# Designing a nanobody against a cupin domain-containing protein, swap by swap

The target is (S)-ureidoglycine aminohydrolase cupin domain-containing protein, from Actinomycetes.

Target sequence: MVGDKAVGEVHWVRTTAADEGKTLFIGLWRSDEQTFPYPFNQDETIHVLEGELLVEYPSGEKVTFVAGDIASFTKGTTTTWTVVKPFKKLFVISD

Starting nanobody, numbered sequentially along the chain: EVQLVESGGGLVQAGGSLRLSCVASGIKLRFFPLAWYRQPPGNERDWVATIAGDIILYADSVKGRFTVSRDNAKNTLYLQMNSLEPEDTATYYCWDYYTPIWGQGTLVTVSS

Folding the sequences together gives this model.
Amino acid sequence: MVGDKAVGEVHWVRTTAADEGKTLFIGLWRSDEQTFPYPFNQDETIHVLEGELLVEYPSGEKVTFVAGDIASFTKGTTTTWTVVKPFKKLFVISD
Amino acid sequence: EVQLVESGGGLVQAGGSLRLSCVASGIKLRFFPLAWYRQPPGNERDWVATIAGDIILYADSVKGRFTVSRDNAKNTLYLQMNSLEPEDTATYYCWDYYTPIWGQGTLVTVSS
């Protein structure tokens, strides 16, 4: 059975993994409209390039990010992401 | 290239148990969030559970019945499903947040 078509895409710019848990991942990521839980097991900083993203935080706070915005998320934060308009980000994930 | 291969599906009576596996290649699961989704026949995919490091999240419909775990040495994600109900009938997929890709899926059928 062949799997389903992907709803998004990643292009890796840098993938560095160290033996002692130090990592650095940099890439471009895009997604069509969808809603999904987004837990951060590593710090992540994003620069929104296209589209619109609604992020709900554990407090219930909702924040909308659009092209041009820069945001950073702390390891351990559990959010829900809703991609409102086809979305693209540059992301940096580090520990 | 990243690949995810699900297995362990089958036919089971209501109240029974199954353990699903998702073997990953091309990516180290210990660094990235992974999820189980399911697609009931004729319906859209529904989120089931997510594991990200020490963070584990479950959909309300499966809490207390399903358990997610990961074996980093085998690069494998597991879903232990207990107290299965006919409403759990679906094709189950693992999903990698960052790639993002879907596996081929494994069919679970729960008979009443």

Every structure and every binding outcome below comes from computational prediction; none was measured.

## Trial 1: Ala52 to glutamine, Ile55 to serine, Pro100 to lysine

Does the variant with glutamine in place of Ala52, serine in place of Ile55 and lysine in place of Pro100 retain, exceed or fall short of the starting design's binding? It is predicted to fall far short, so the starting design remains the current lead. In CDR2, the second binding loop, Ala52 touches target Pro39 and Asn41, while Ile55 covers Pro39 and Gly76. In CDR3, Pro100 rests on target Gly8 and Glu9. With the swaps, the model no longer settles on a way of docking. All three replacements are more polar, which may suit these contacts poorly, but the trial can't say which one matters.

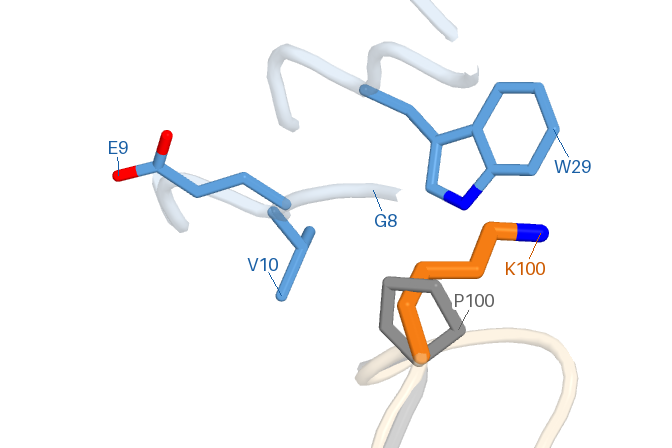
Lysine in place of Pro100, near target Gly8, Glu9, Val10 and Trp29; old side chain gray, new one orange, target residues blue. The close-ups each come from a single predicted structure, whose polar contacts are dashed; the text counts only contacts that most of the models share.

## Trial 2: Phe31 to asparagine, Tyr98 to aspartate

Is the effect of asparagine in place of Phe31 and aspartate in place of Tyr98 on predicted affinity positive, negative or null? Strongly negative, and the current lead stands. Phe31, in CDR1, nestles against target Thr23 and Phe25, and its backbone hydrogen-bonds to Asn41. Tyr98, in CDR3, lies among target Trp12, Tyr38, Phe91 and Ile93 and hydrogen-bonds to Tyr38 and Glu44. Both swaps remove an aromatic ring, a likely loss in such greasy surroundings. Their separate effects are unknown.

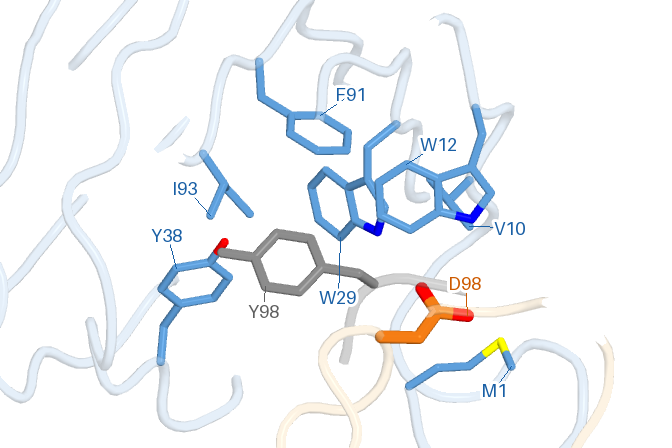
Aspartate in place of Tyr98, with target Trp12, Trp29, Tyr38, Phe91 and Ile93 among the residues drawn.

## Trial 3: Pro33 to aspartate, Gly53 to isoleucine

Do aspartate in place of Pro33 and isoleucine in place of Gly53 push the predicted affinity up or down? Down, by a wide margin; neither swap is kept. Both original residues sit at the edge of the interface, Pro33 lightly touching target Pro39 and Asn41, and Gly53 only brushing Asn41. The old contacts are too slight to explain so large a drop. One possibility is that a side chain at position 53, where glycine has none, gets in the way.

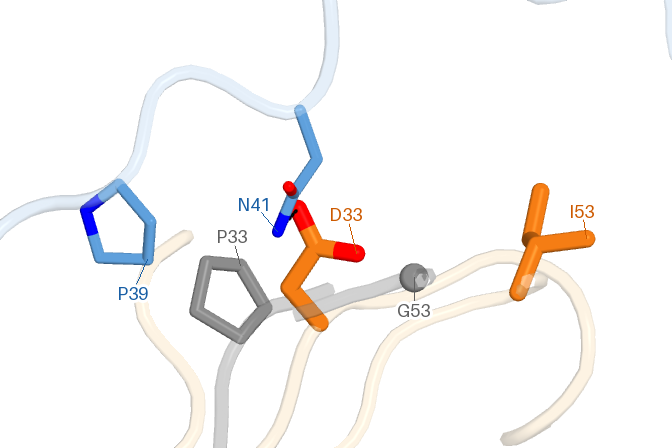
Aspartate in place of Pro33 and isoleucine in place of Gly53, near target Pro39 and Asn41.

## Trial 4: Tyr97 and Tyr98 to phenylalanine

Is phenylalanine in place of both Tyr97 and Tyr98 favourable or unfavourable for predicted binding? Highly unfavourable, so both tyrosines stay. Tyr97's side chain hydrogen-bonds to the backbone of target Pro37 and packs along Phe36 to Pro39, while Tyr98 hydrogen-bonds to Tyr38 and Glu44. Phenylalanine keeps the ring but drops the hydroxyl, so the lost hydrogen bonds are a plausible cause. The pair doesn't show which tyrosine matters more.

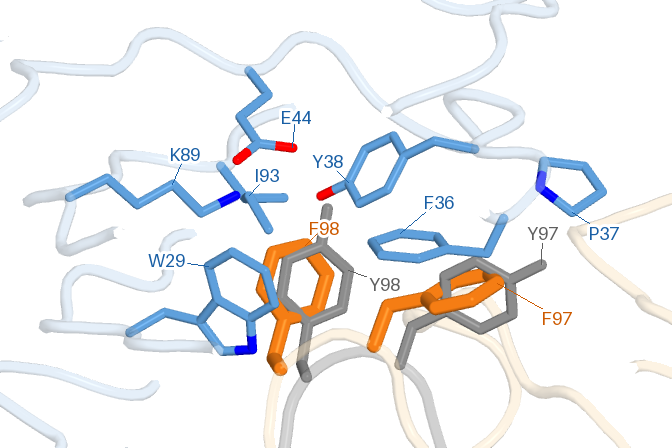
Phenylalanine in place of Tyr97 and Tyr98, with target Trp29, Phe36, Pro37, Tyr38 and Glu44 among the residues drawn.

## Trial 5: Ile55 to serine, Tyr97 to glutamate, Tyr98 to tryptophan

Do serine in place of Ile55, glutamate in place of Tyr97 and tryptophan in place of Tyr98 bring about stronger binding than the current lead's? No, the model expects much weaker binding, and the lead is unchanged. Ile55 loses its greasy bulk over target Pro39 and Gly76, Tyr97 its ring against Phe36 and Pro37, and Tyr98 its hydroxyl near Tyr38 and Glu44. Any of these could contribute. Tryptophan is aromatic too, but it's larger than tyrosine and its effect isn't isolated here.

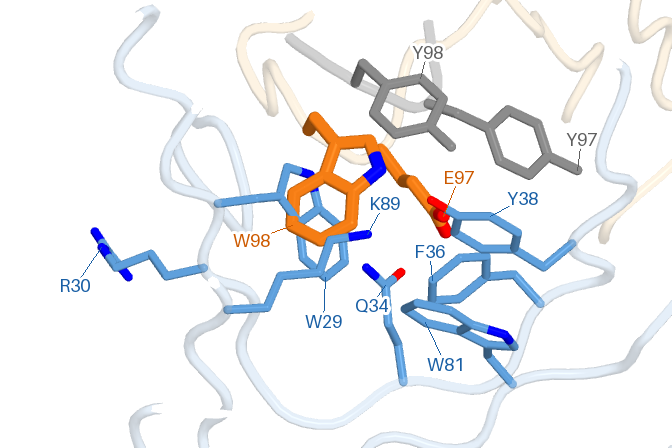
Glutamate in place of Tyr97 and tryptophan in place of Tyr98, with target Trp29, Phe36, Tyr38 and Lys89 among the residues drawn.

## Trial 6: Phe32 to methionine, Gly53 to leucine

With methionine in place of Phe32 and leucine in place of Gly53, how does the binder compare with the current lead? It is predicted to bind far worse, and the lead holds. Phe32, in CDR1, stacks its bulk against target Trp12 and Phe25. Methionine is greasy but has no ring, perhaps a poorer partner for two aromatic residues. Leucine also adds bulk where Gly53 merely grazes Asn41, so the blame can't be assigned.

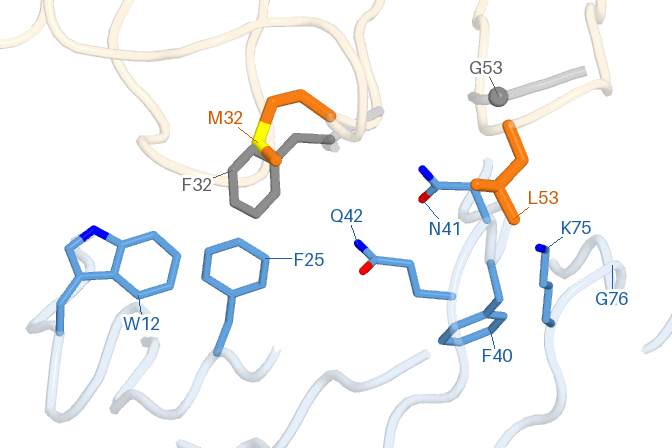
Methionine in place of Phe32 and leucine in place of Gly53, with target Trp12, Phe25, Asn41 and Gly76 among the residues drawn.

## Trial 7: Leu34 to methionine, Leu57 to isoleucine

Does the variant with methionine in place of Leu34 and isoleucine in place of Leu57 retain, exceed or fall short of the lead's binding? It is predicted to exceed it, and both swaps carry forward. Position 34, in CDR1, has no steady contact with the target before or after. Position 57, in CDR2, rests on target Pro39 either way. The contacts therefore don't explain the gain; they show only that isoleucine can hold the same greasy spot as leucine.

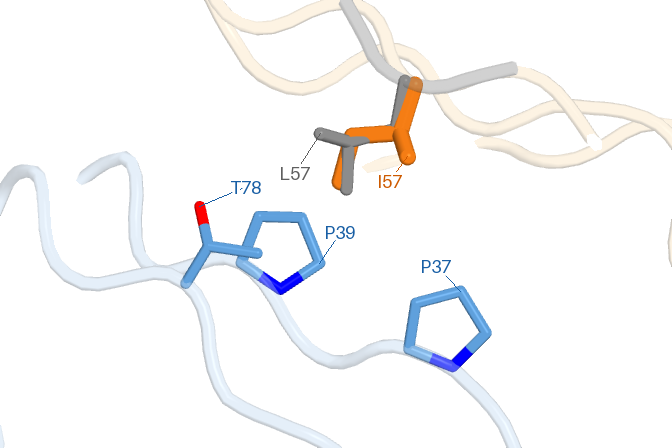
Isoleucine in place of Leu57, near target Pro37, Pro39 and Thr78.

## Trial 8: Phe32 to valine, Thr99 to methionine

Is the effect of valine in place of Phe32 and methionine in place of Thr99 on predicted affinity positive, negative or null? Negative, and heavily so; the lead from trial 7 stays. Phe32 now touches target Ile93 as well as Trp12 and Phe25, and Thr99, in CDR3, sits against Val10. Valine is much smaller than phenylalanine and has no ring, so it probably fills less of that pocket. Methionine is longer than threonine and may crowd Val10, but the two effects are tangled.

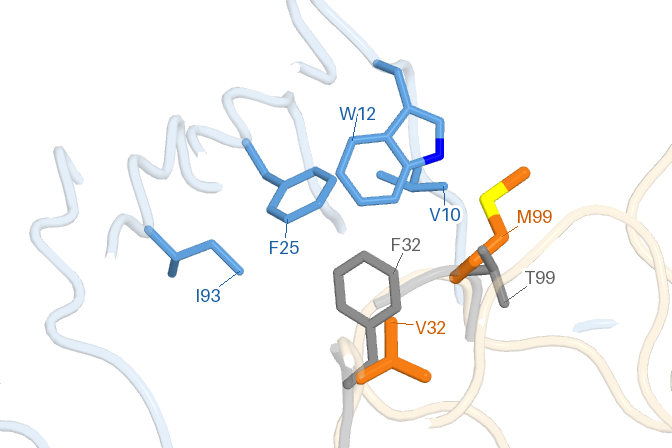
Valine in place of Phe32 and methionine in place of Thr99, near target Val10, Trp12, Phe25 and Ile93.

## Trial 9: Trp95 to valine, Thr99 to serine, Pro100 to alanine

Do valine in place of Trp95, serine in place of Thr99 and alanine in place of Pro100 push the predicted affinity up or down? Up, and all three CDR3 swaps join the lead. Trp95 had packed on target Phe36; Val95 meets Ala6 instead. Ser99 only skims Ala6 and Gly8, and Ala100 keeps just Glu9 of Pro100's contacts. Tyr97, though unchanged, gains contact with Val7 and a backbone-to-backbone hydrogen bond with Gly8, while Tyr98 gives up its hydrogen bond to Glu44. Smaller side chains may let the loop sit differently, though the trio can't be separated.

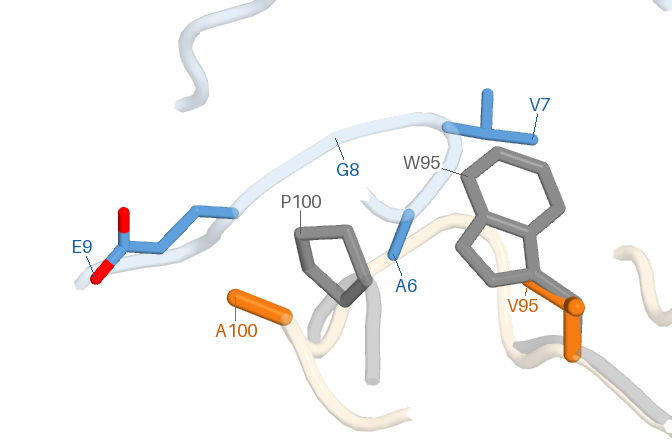
Valine in place of Trp95 and alanine in place of Pro100, near target Ala6, Val7, Gly8 and Glu9.

## Trial 10: Val95 to tryptophan, Tyr98 to phenylalanine

Is tryptophan in place of Val95, together with phenylalanine in place of Tyr98, favourable or unfavourable for predicted binding? Very unfavourable, so Val95 and Tyr98 remain. Tyr98 now hydrogen-bonds to target Tyr38 and Lys89 and packs on Val10, Trp12, Trp29, Phe91 and Ile93. Losing its hydroxyl probably costs something. Tryptophan also restores the bulk that trial 9 removed, so the fault may be shared.

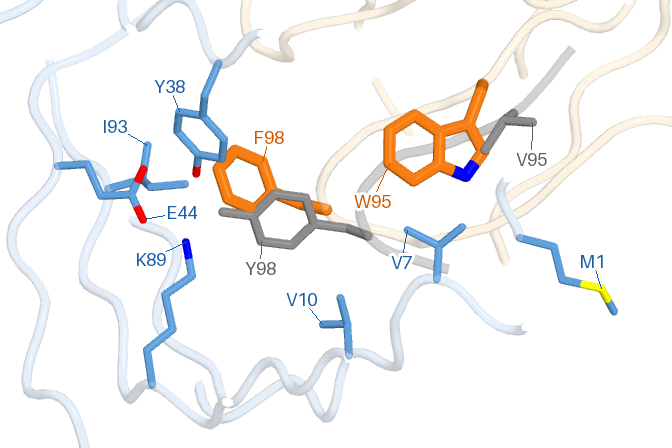
Tryptophan in place of Val95 and phenylalanine in place of Tyr98, with target Val7, Val10, Tyr38, Lys89 and Ile93 among the residues drawn.

## Trial 11: Gly53 to glutamate, Tyr98 to arginine

Do glutamate in place of Gly53 and arginine in place of Tyr98 bring about stronger binding than the lead's? No, predicted binding weakens greatly, and neither is adopted. Arginine would put a positive charge among target Trp12, Phe91 and Ile93, close to the positively charged Lys89, which looks like a poor match. Glutamate also adds a charged side chain beside Asn41, so arginine can't take all the blame.

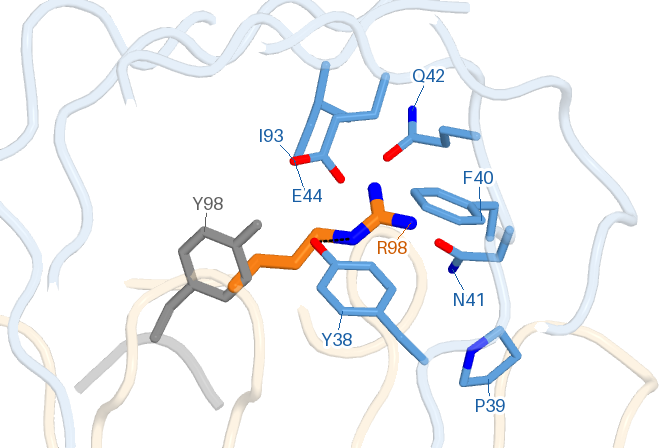
Arginine in place of Tyr98, with target Tyr38, Pro39, Asn41, Glu44 and Ile93 among the residues drawn.

## Trial 12: Tyr98 to valine, Ala100 to asparagine

With valine in place of Tyr98 and asparagine in place of Ala100, how does the binder compare with the current lead? It is expected to bind far worse, leaving the lead as it was. Valine is greasy enough for target Val10 and Ile93, but it has neither tyrosine's ring nor its hydroxyl for Tyr38 and Lys89. Asparagine is larger and more polar than the alanine resting on Glu9, and its share of the loss is unknown.

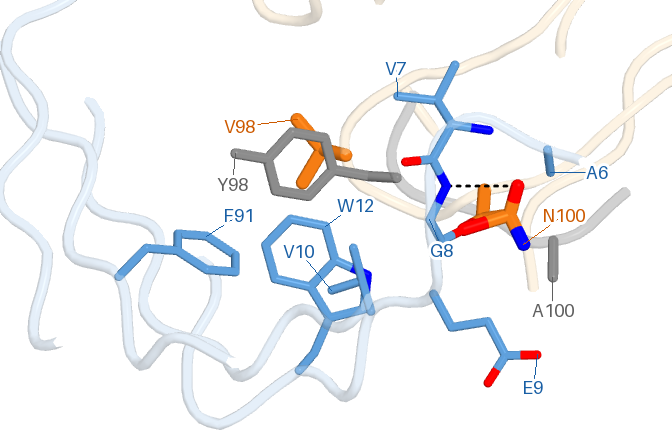
Valine in place of Tyr98 and asparagine in place of Ala100, with target Gly8, Glu9, Val10, Trp12 and Phe91 among the residues drawn.

## Trial 13: Phe32 to histidine, Tyr97 to aspartate, Ile101 to threonine

Does the variant with histidine in place of Phe32, aspartate in place of Tyr97 and threonine in place of Ile101 retain, exceed or fall short of the lead's binding? It falls short in the prediction, and the lead is kept. Here the model does place the binder, but in a different pose. His32 hydrogen-bonds to target Gln34 and touches Phe36, leaving Trp12 and Phe25 behind. Asp97 has no steady contact, where Tyr97 had packed on Val7, Phe36, Pro37 and Tyr38. Ile101 had barely reached Ala6, and Thr101 reaches nothing. Losing Tyr97's broad contacts is a likely part of the cost.

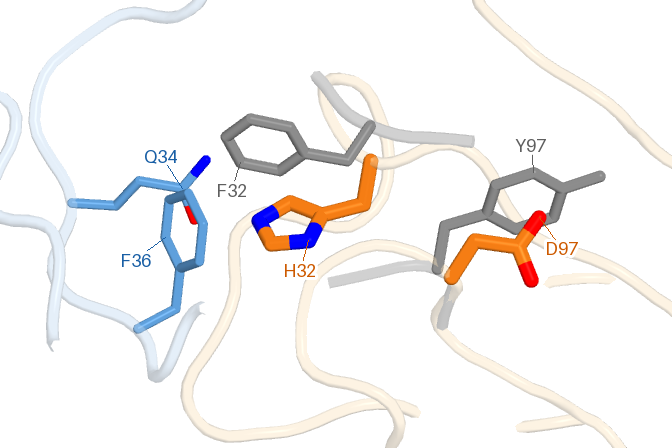
Histidine in place of Phe32 and aspartate in place of Tyr97, near target Gln34 and Phe36.

## Trial 14: Lys28 to aspartate, Leu29 to isoleucine

Is the effect of aspartate in place of Lys28 and isoleucine in place of Leu29 on predicted affinity positive, negative or null? Positive, so both swaps enter the lead. Neither CDR1 position has a steady target contact before or after. Nearby Phe32 regains contact with target Ile93, but that alone doesn't account for the improvement, and the pair leaves each swap's share open.

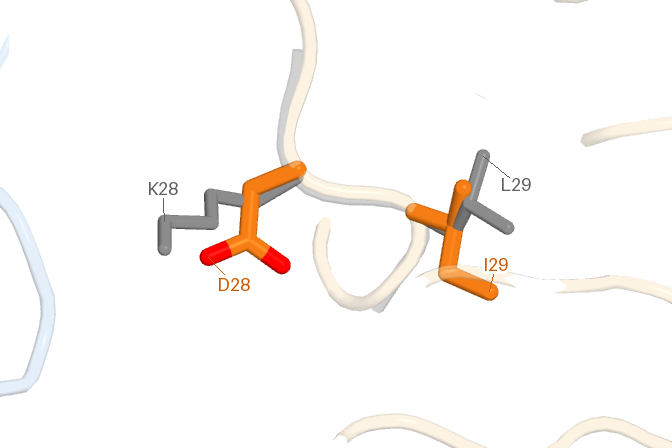
Aspartate in place of Lys28 and isoleucine in place of Leu29, with no target residue close enough to be drawn.

## Trial 15: Phe32 to tyrosine, Gly53 to isoleucine

Do tyrosine in place of Phe32 and isoleucine in place of Gly53 push the predicted affinity up or down? Down, and far down; the lead keeps Phe32 and Gly53. Tyrosine retains the ring that faces target Trp12, Phe25 and Ile93, but it adds a hydroxyl, which may be unwelcome among those greasy neighbours. Isoleucine at position 53 is again a possible culprit, as it was in trial 3.

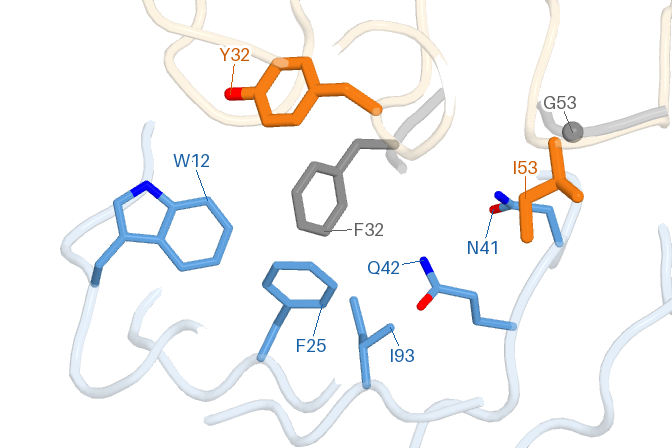
Tyrosine in place of Phe32 and isoleucine in place of Gly53, near target Trp12, Phe25, Asn41, Gln42 and Ile93.

## Trial 16: Tyr97 and Tyr98 to phenylalanine, in the newer lead

Is phenylalanine in place of both Tyr97 and Tyr98 favourable or unfavourable now that the surrounding loop has changed? Still strongly unfavourable, by prediction, and the lead stands. Tyr97's side chain hydrogen-bonds to the backbone of target Pro37, and Tyr98 hydrogen-bonds to Tyr38 and Lys89. As in trial 4, the missing hydroxyls are the simplest explanation, with the two positions still unseparated.

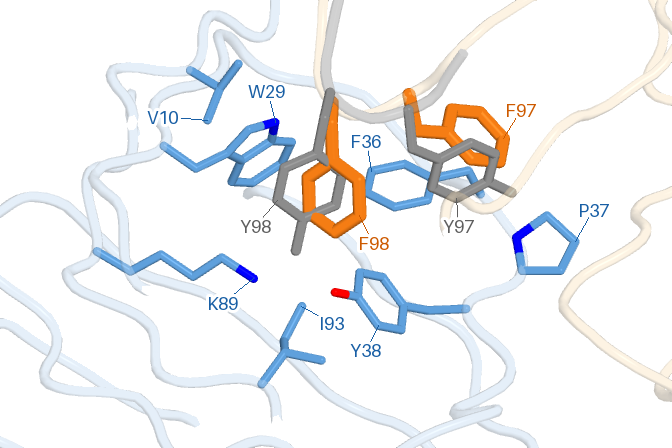
Phenylalanine in place of Tyr97 and Tyr98, with target Val10, Trp29, Pro37, Tyr38 and Lys89 among the residues drawn.

## Trial 17: Phe31 to histidine, Pro33 to leucine

Do histidine in place of Phe31 and leucine in place of Pro33 bring about stronger binding than the lead's? No, much weaker binding is predicted, and both originals stay. Phe31 packs on target Ala18, Thr23 and Phe25, while its backbone hydrogen-bonds to Asn41 and Gln42. Histidine has a ring, but a smaller and more polar one, perhaps less at home there. Pro33 only grazes Pro39, and leucine's part in the loss is unclear.

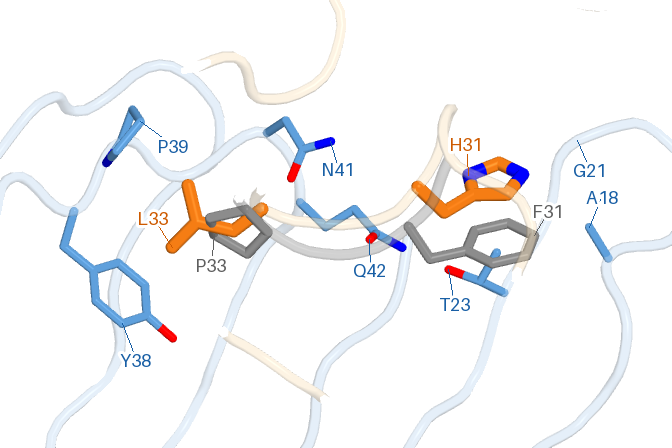
Histidine in place of Phe31 and leucine in place of Pro33, with target Ala18, Thr23, Pro39, Asn41 and Gln42 among the residues drawn.

## Trial 18: Gly53 to asparagine, Ile57 to tyrosine, Ser99 to asparagine

With asparagine in place of Gly53, tyrosine in place of Ile57 and asparagine in place of Ser99, how does the binder compare with the lead? It is predicted to bind far worse, and nothing changes in the lead. Ile57 covers target Pro39 and Thr78, while Gly53 and Ser99 make only glancing contact, with Asn41 and with Ala6 and Gly8. Every replacement is larger than what it replaces, so crowding is plausible, but no single swap can be singled out.

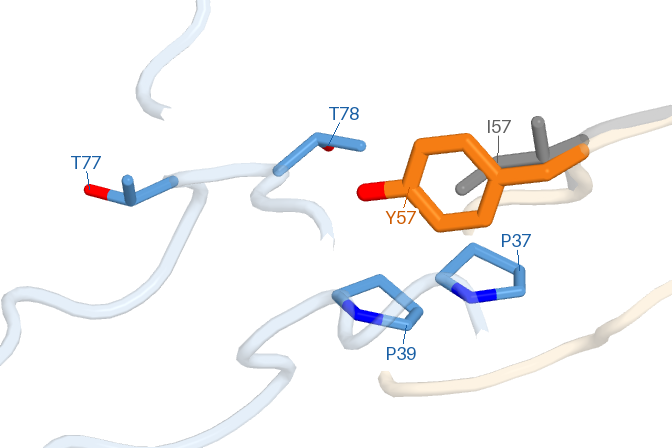
Tyrosine in place of Ile57, near target Pro37, Pro39, Thr77 and Thr78.

## Trial 19: Gly53 to histidine, Ile55 to valine, Ser99 to glutamine

Does the variant with histidine in place of Gly53, valine in place of Ile55 and glutamine in place of Ser99 retain, exceed or fall short of the lead's binding? It falls far short in the prediction, so the lead from trial 14 stays. Valine is only slightly smaller than the isoleucine that covers target Pro39 and Gly76, which makes it an unlikely sole cause. Histidine and glutamine both add bulk at lightly touching positions, a more likely source of trouble, though an unproven one.

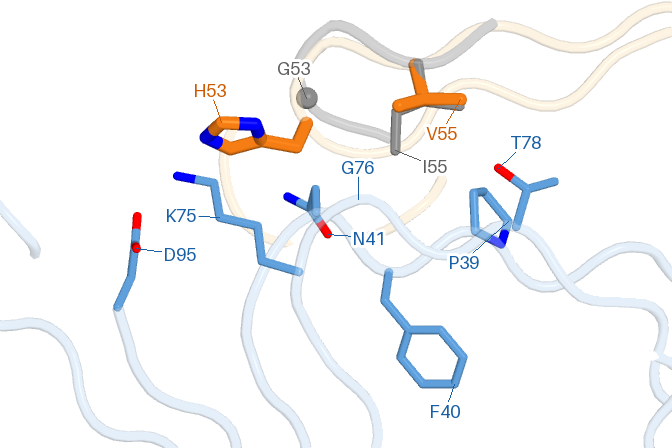
Histidine in place of Gly53 and valine in place of Ile55, with target Pro39, Asn41, Gly76 and Thr78 among the residues drawn.

## The best design

The overall best is the lead from trial 14, predicted to bind far better than the starting nanobody. It carries Asp28, Ile29, Met34, Ile57, Val95, Ser99 and Ala100.

Final sequence: EVQLVESGGGLVQAGGSLRLSCVASGIDIRFFPMAWYRQPPGNERDWVATIAGDIIIYADSVKGRFTVSRDNAKNTLYLQMNSLEPEDTATYYCVDYYSAIWGQGTLVTVSS

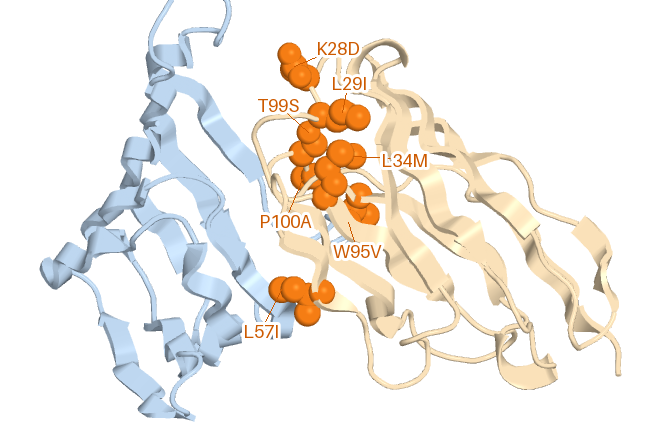
The whole final complex, target pale blue and binder pale orange, with side chains that differ from the start as orange spheres.

## What this target wants from a binder

The predictions favor tyrosine at both 97 and 98. Tyr97 reaches target Val7, Phe36 and Tyr38 and hydrogen-bonds to the backbone of Pro37; Tyr98 combines greasy contact with Val10, Trp29, Phe91 and Ile93 with hydrogen bonds to Tyr38 and Lys89. No replacement at either position held up, whether it lost the ring, the hydroxyl or both, though each was tried alongside other swaps.

In CDR1, they favor phenylalanine at 31 and 32, facing target Phe25 and its neighbours. More polar or ringless substitutes all came in losing combinations. In CDR2, greasy side chains suit positions 55 and 57, over Pro39, Gly76 and Thr78, with isoleucine in both places in the best design.

Small residues look safest where CDR3 passes target Ala6, Gly8 and Glu9: valine at 95, serine at 99 and alanine at 100 improved the prediction together. Gly53 is best left alone, since every side chain placed there came with a large predicted loss, though never by itself. Finally, the gains that included positions 28, 29 and 34 came without direct target contact, so swaps away from the interface deserve a trial too, even when the contacts can't say why they help.